# Reading the interface between a minibinder and an ADF-H domain protein

The starting design is a helical minibinder of 73 residues: QPLSRAERAEKLYSLFKELFDFLFRKNGSIGLEGLMNYDPEAIEDEEDREEFIRKRKEFKALLKELMEEEAQQ

Its target is an ADF-H domain-containing protein from Triparma, possibly just one domain of it: MEQQQDNHTKTGGEKLVDNNKVAALPTAESITADITTTFNNLKLRRKHKYMVFKLAADESGTVEIEKLGDPKATQDEFLSSLPNSDCRFAIYDYDYKSTDGRPQSKLWFISWLPDNSTPHNMMAYSAAKGVFRDRFTGVFDLMAKKIEDVEVALGLRKEEEEESSSDFEDD

Structure prediction before any mutation:
Amino acid sequence: MEQQQDNHTKTGGEKLVDNNKVAALPTAESITADITTTFNNLKLRRKHKYMVFKLAADESGTVEIEKLGDPKATQDEFLSSLPNSDCRFAIYDYDYKSTDGRPQSKLWFISWLPDNSTPHNMMAYSAAKGVFRDRFTGVFDLMAKKIEDVEVALGLRKEEEEESSSDFEDD
Amino acid sequence: QPLSRAERAEKLYSLFKELFDFLFRKNGSIGLEGLMNYDPEAIEDEEDREEFIRKRKEFKALLKELMEEEAQQ
């Protein structure tokens, strides 16, 4: 009896009832213990390089783990896991060096809301973000609409490229 | 002819995206709660501020209407 059902509204399950439901409830109680345990493995034991999440298709507000990155996963693998026209949440364990050369780690919580996603999808993820994000301690928040936003956060894109590639040269 | 629930939901989502895209250009990281509670005085351009206020009011009214209908089921 896994009344898991954290959201345990008595039966908690009738959430897949209607595709026209506008209030996607951030049912934090329906977030499975699996997500919390997996996050702790990523954060404390470095067992995963990243996690990618999606909202359940039944519009219950439930968040599911879609993919877990191997500890040696490349940044390019992670970038490829973000679909061009669909929203996701993700957590990425970013390794970098501080200005004094010390190795550092920064956990990004990423809301991936690409411009090509549907307005419904964007609203659903934006509604779920607050409750979902708040369950993760020690993360830095990033909202991204294009892959370049993520690349900058991961140190793969330099801000100088924005200024050097001005339209002014062509105009 | 009154708009169907699906048509009103599509209108709701379209208003959301307009408001979201506007705020994203200004602030970068904002969710639905932040959008709902955003202080219009932070919008410097008066024309943009007035349009934001009007569209968010329309969005909130439509959201309330649709949520009340859903609660009747």

The binder rests mainly on its first helix. Its Leu12, Tyr13, Phe16 and Lys17 cover a helical patch formed by target Pro119, His120, Met122, Met123 and Ser126. Further along, binder Phe20 and Phe24 lie against target Met143 and Lys145. Binder Leu32, in the second helix, makes a backbone hydrogen bond with target Ser126, and the third helix reaches target Met123.

Every structure and every verdict on binding here comes from prediction, not measurement. Each round alters the running best, initially the starting design.

## 1. K17Y, S29L and F59V

Binder Lys17 lies against target Pro119 and Met122, the binder's loop residue Ser29 hydrogen-bonds to target Lys129, and its third-helix Phe59 touches target Met123. What happens when all three change?

The variant is a far poorer predicted binder and is dropped. It has no reliable pose. Losing a hydrogen bond, shrinking a nonpolar contact or crowding in a ring could each be responsible.

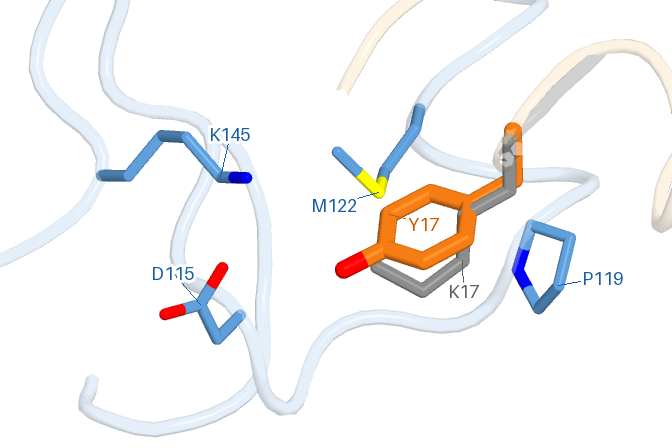
K17Y overlaid on the earlier pose, with the old side chain gray, the new one orange, and target Asp115, Pro119, Met122 and Lys145 blue. These views use one predicted model apiece and draw its polar contacts as dashes; the text follows the consensus of the predictions, so the two can differ.

## 2. S14M

Ser14, in the binder's first helix, only grazes target Pro119. What does a longer, nonpolar side chain do here?

Predicted binding is about the same, so the starting design stays. Methionine does settle against the proline, which suggests that extra contact at this edge is worth little.

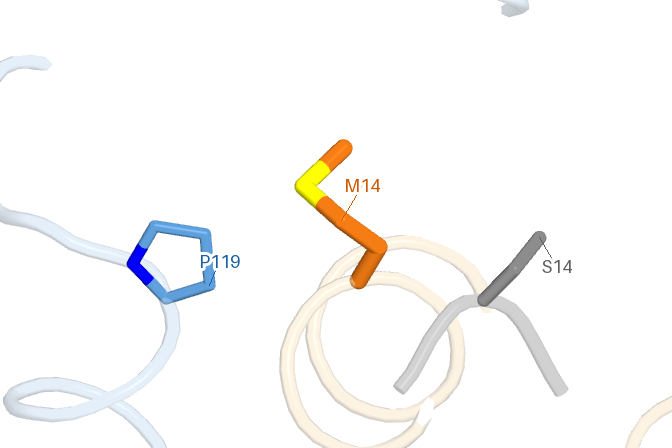
S14M beside target Pro119.

## 3. S29N

Binder Ser29 offers its hydroxyl to target Lys129. How does an amide compare?

Asparagine makes a better predicted binder, and S29N joins the running best. The hydrogen bond to target Lys129 remains. The longer side chain may reach it more comfortably, but the contacts alone do not explain the gain.

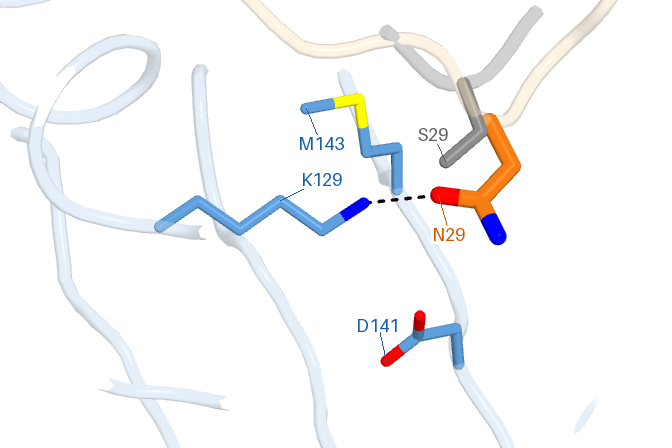
S29N with target Lys129, Asp141 and Met143.

## 4. D45N

Asp45 sits in a binder loop and has no lasting contact with the target. Does removing its charge matter?

The prediction hardly moves, and aspartate stays. Asparagine finds no steady partner either, so the target is probably indifferent to this charge.

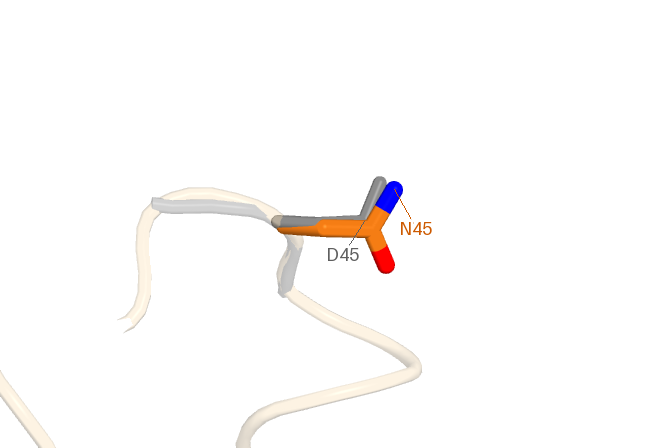
D45N in overlay, with no target residue near enough to draw.

## 5. D48S

Asp48, in the binder's third helix, lies near another negative residue, target Asp167. What follows from making it neutral?

This is neither a better nor a poorer predicted binder, and it is not kept. Serine just brushes target Asp167 and Phe168, while binder Leu63 gains contact with target Val22. Any repulsion between the aspartates seems to cost little.

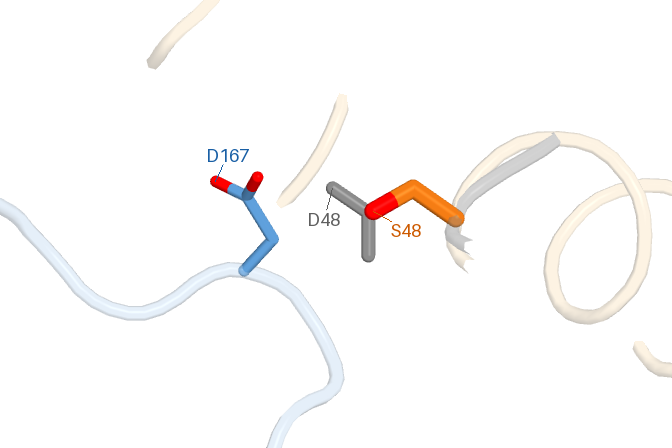
D48S in overlay, near target Asp167.

## 6. F16M

Binder Phe16 nestles against target Met122, Met123 and Ser126. How does methionine, also nonpolar, fare in its place?

A far poorer predicted binder results, and Phe16 stays. No dependable pose emerges. The target's flexible methionines may need a broad, rigid, nonpolar face to settle against, which another flexible chain would not supply.

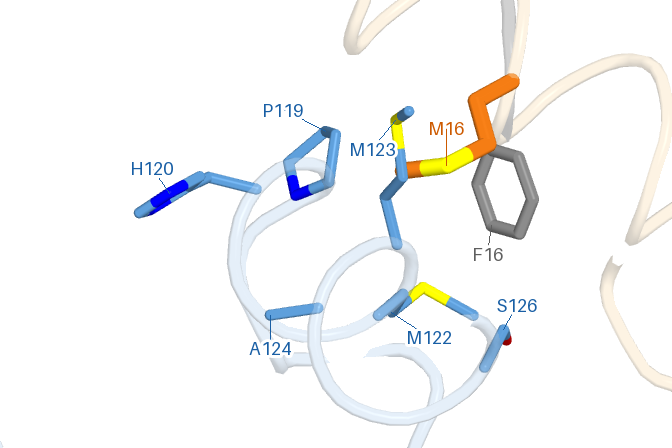
F16M overlaid on the earlier pose, with target Pro119, His120, Met122, Met123, Ala124 and Ser126.

## 7. F22I

In the running best, first-helix Phe22 touches target Phe168, near the end of the target chain. What does exchanging the ring for a branched side chain do?

The design becomes a poorer predicted binder, so the substitution is left behind. Isoleucine holds no steady contact with the target, and the binder shifts. Losing the contact between two aromatic rings is a likely cause.

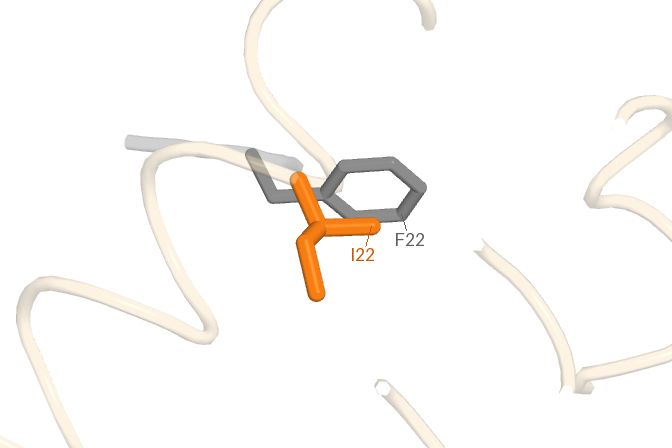
F22I in overlay, with no target residue within drawing range.

## 8. F20G, G28W and F59Y

Binder Phe20 lies among target Leu113, Met122, Met143 and Lys145. The binder's loop residue Gly28 skims target Met143, and its Phe59 meets target Met123. How does this redistribution of bulk fare?

It yields a far poorer predicted binder, and none of the substitutions survives. The binder cannot be placed with confidence. F20G is a natural suspect, since glycine removes a well-surrounded ring and tends to destabilize helices, but its effect is not isolated.

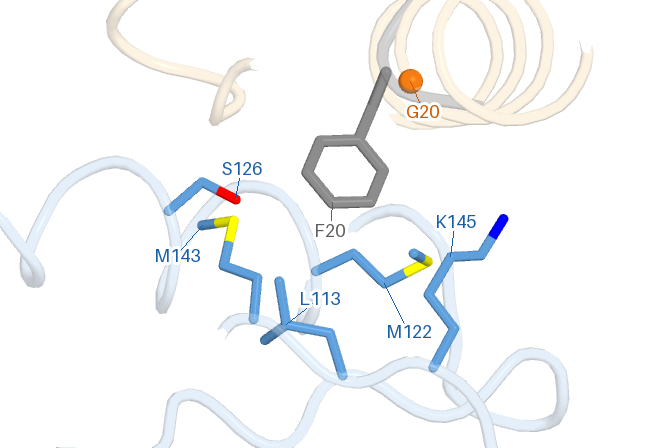
F20G overlaid on the earlier pose, with target Leu113, Met122, Ser126, Met143 and Lys145.

## 9. K11R

Lys11 belongs to the binder's first helix but has no regular partner on the target. What changes with arginine?

Predicted binding stays roughly level, and lysine is retained. Although the pose moves, arginine also makes no lasting contact. Keeping the same charge outside the interface probably explains the small effect.

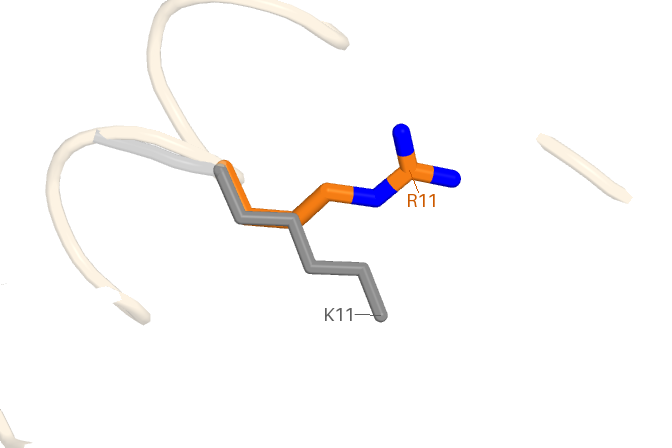
K11R in overlay, with no target residue close enough to show.

## 10. G31D

Gly31, in the loop before the binder's second helix, lightly touches target Ser126 and Met143. What happens when it acquires an acidic side chain?

The result is a better predicted binder, and G31D is carried forward with S29N. Aspartate rests against target Lys129, and binder Glu70 gains contact with target Lys21. A negative charge plausibly suits the neighboring lysine, though no salt bridge is seen. Replacing glycine may also steady the loop.

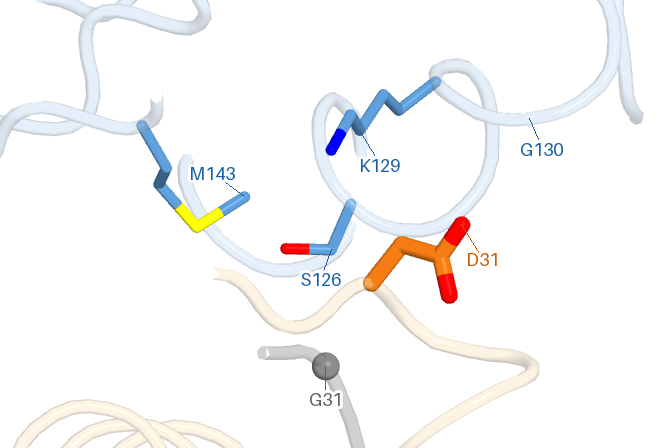
G31D with target Ser126, Lys129, Gly130 and Met143.

## 11. D21Y

Binder Asp21, in the first helix, forms a salt bridge with target Lys145 but also sits near the like-charged target Asp115. How does an uncharged ring alter the balance?

Tyrosine makes a far poorer predicted binder and is rejected. With no trustworthy pose, the reason is uncertain. The salt bridge may outweigh the repulsion, or the ring may be too bulky here.

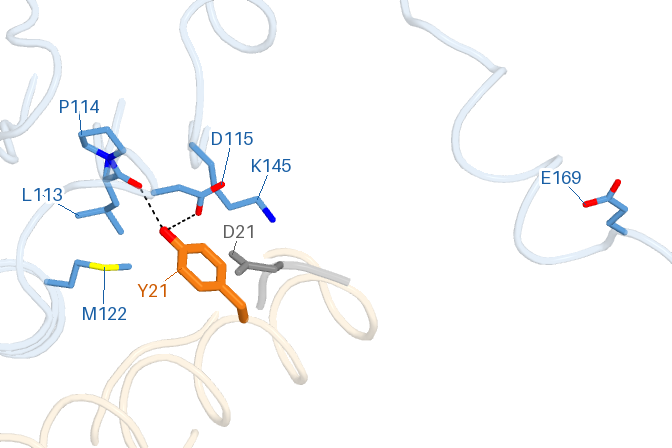
D21Y with target Leu113, Pro114, Asp115, Met122, Lys145 and Glu169.

## 12. F16Y, K26A and F59L

Binder Phe16 touches target Met122, Met123 and Ser126, and binder Phe59 shares that Met123. Lys26, in the binder's first helix, has no steady target contact. What do these substitutions do together?

Together they give a far poorer predicted binder, leaving the running best unchanged. Binder Tyr16 keeps the old neighbors and adds a hydrogen bond to target Ser126, while binder Leu59 loses hold of target Met123. The pose shifts, parting binder Phe22 from target Phe168 and binder Asn29 from target Met143. The new bond apparently cannot offset the lost packing, though this round cannot single out a culprit.

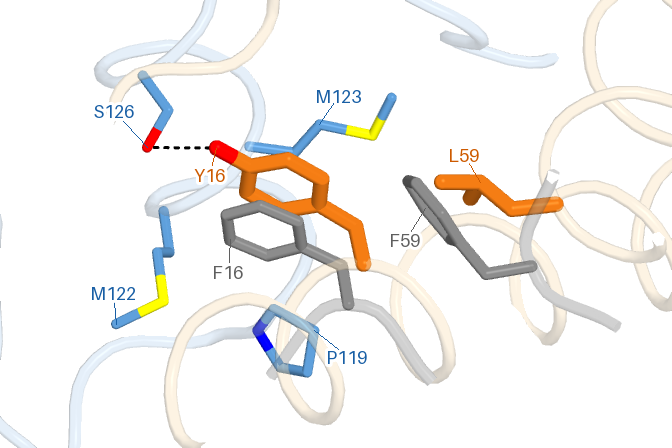
F16Y and F59L with target Pro119, Met122, Met123 and Ser126.

## 13. F16Y

Binder Phe16 again starts against target Met122, Met123 and Ser126. What does adding the hydroxyl do by itself?

This too is a far poorer predicted binder, and phenylalanine stays. No convincing pose is found. F16Y alone could therefore account for the previous round's loss, without clearing its companions. Taken with F16M, the result suggests that this site needs a ring without a polar tip.

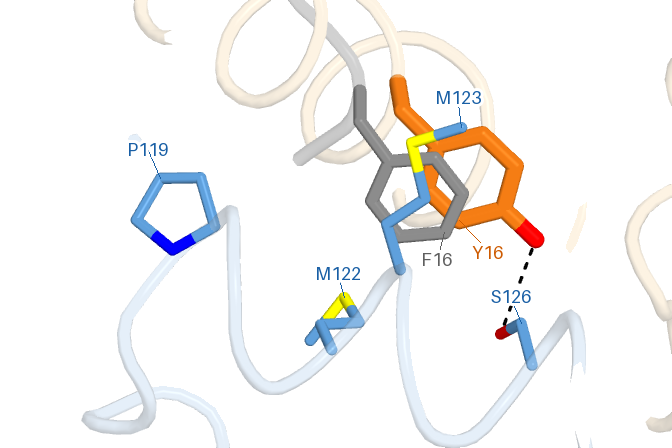
F16Y with target Pro119, Met122, Met123 and Ser126.

## 14. E47K

Glu47, in the binder's third helix, makes no persistent contact with the target. Does reversing its charge register?

There is little difference in predicted binding, and E47K is set aside. Lysine gains no steady partner. The contact between binder Glu70 and target Lys21 disappears, suggesting that it contributes little.

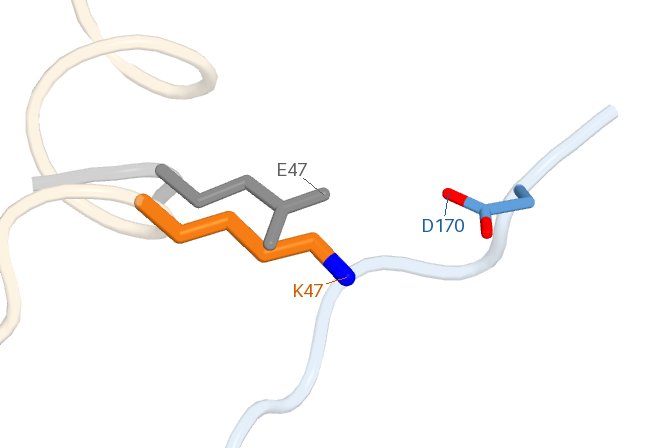
E47K with target Asp170.

## 15. P2F, N27V and E33Q

The binder's Pro2 lies in its opening loop, Asn27 in its first helix and Glu33 in its second. None touches the target consistently. What comes of replacing all three?

A better predicted binder emerges, and all three substitutions enter the running best. None of the new residues makes steady target contact. Elsewhere, binder Asn29 gains a hydrogen bond to the backbone of target Asp141, and binder Glu70 leaves target Lys21. The benefit may be indirect, perhaps through the loop's position, and no single substitution can claim it.

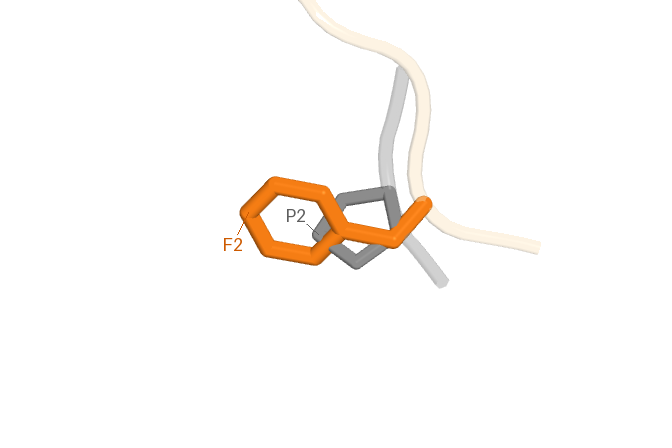
P2F, with no target residue near enough to appear.

## 16. Y13E, F22Y and N29G

Binder Tyr13 covers target Pro119, His120 and Met123, and binder Phe22 meets target Phe168. Binder Asn29 hydrogen-bonds to target Lys129 and Asp141 and leans on target Met143. How does the design respond to these three substitutions?

It becomes a far poorer predicted binder, and all three are discarded. In the shifted pose, binder Glu13 keeps target Pro119 and hydrogen-bonds to target His120 but loses target Met123. Binder Tyr22 only grazes target Asp170, while binder Gly29 loses the hydrogen bonds and scarcely reaches target Met143. Any of these losses could contribute.

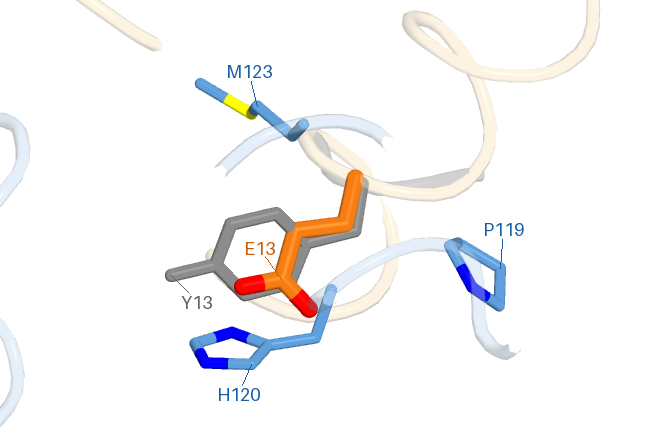
Y13E in overlay, with target Pro119, His120 and Met123.

## What this target wants

The overall best carries P2F, N27V, S29N, G31D and E33Q: QFLSRAERAEKLYSLFKELFDFLFRKVGNIDLQGLMNYDPEAIEDEEDREEFIRKRKEFKALLKELMEEEAQQ

It is a far better predicted binder than the starting design, and its interface is modelled with confidence.

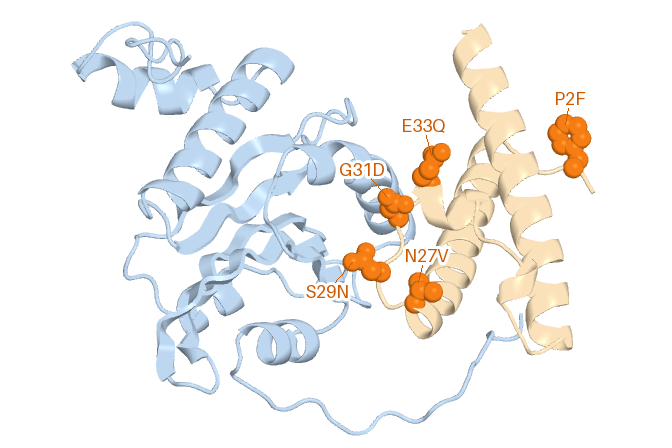
The final complex, with the target pale blue, the binder pale orange and the side chains that differ from the start as orange spheres.

The predictions favor an aromatic face on the binder's first helix, with Tyr13, Phe16, Phe20 and Phe24 spread over target Met122, Met123 and Met143. The evidence is clearest for Phe16, where both methionine and tyrosine do far worse. Binder Tyr13, Lys17, Phe20 and Phe59 change only in combinations, and Leu12, Phe24 and Leu32 are untested, so the case for keeping them rests largely on their contacts.

Around that face, the predictions favor aspartate at binder position 21, paired with target Lys145, and phenylalanine at 22, against target Phe168. The binder's Asp48, Glu51, Phe52 and Lys55 also gather around that target ring. In the binder's loop, Asn29 and Asp31 supply the preferred polar and acidic side chains near target Lys129, and P2F, N27V and E33Q are favored as a set.

The predictions argue against shrinking the interface rings, adding a hydroxyl at position 16 or trading the salt bridge for bulk. They show little return from extra contact at binder position 14 or from the charge changes tried at 45, 47 and 48.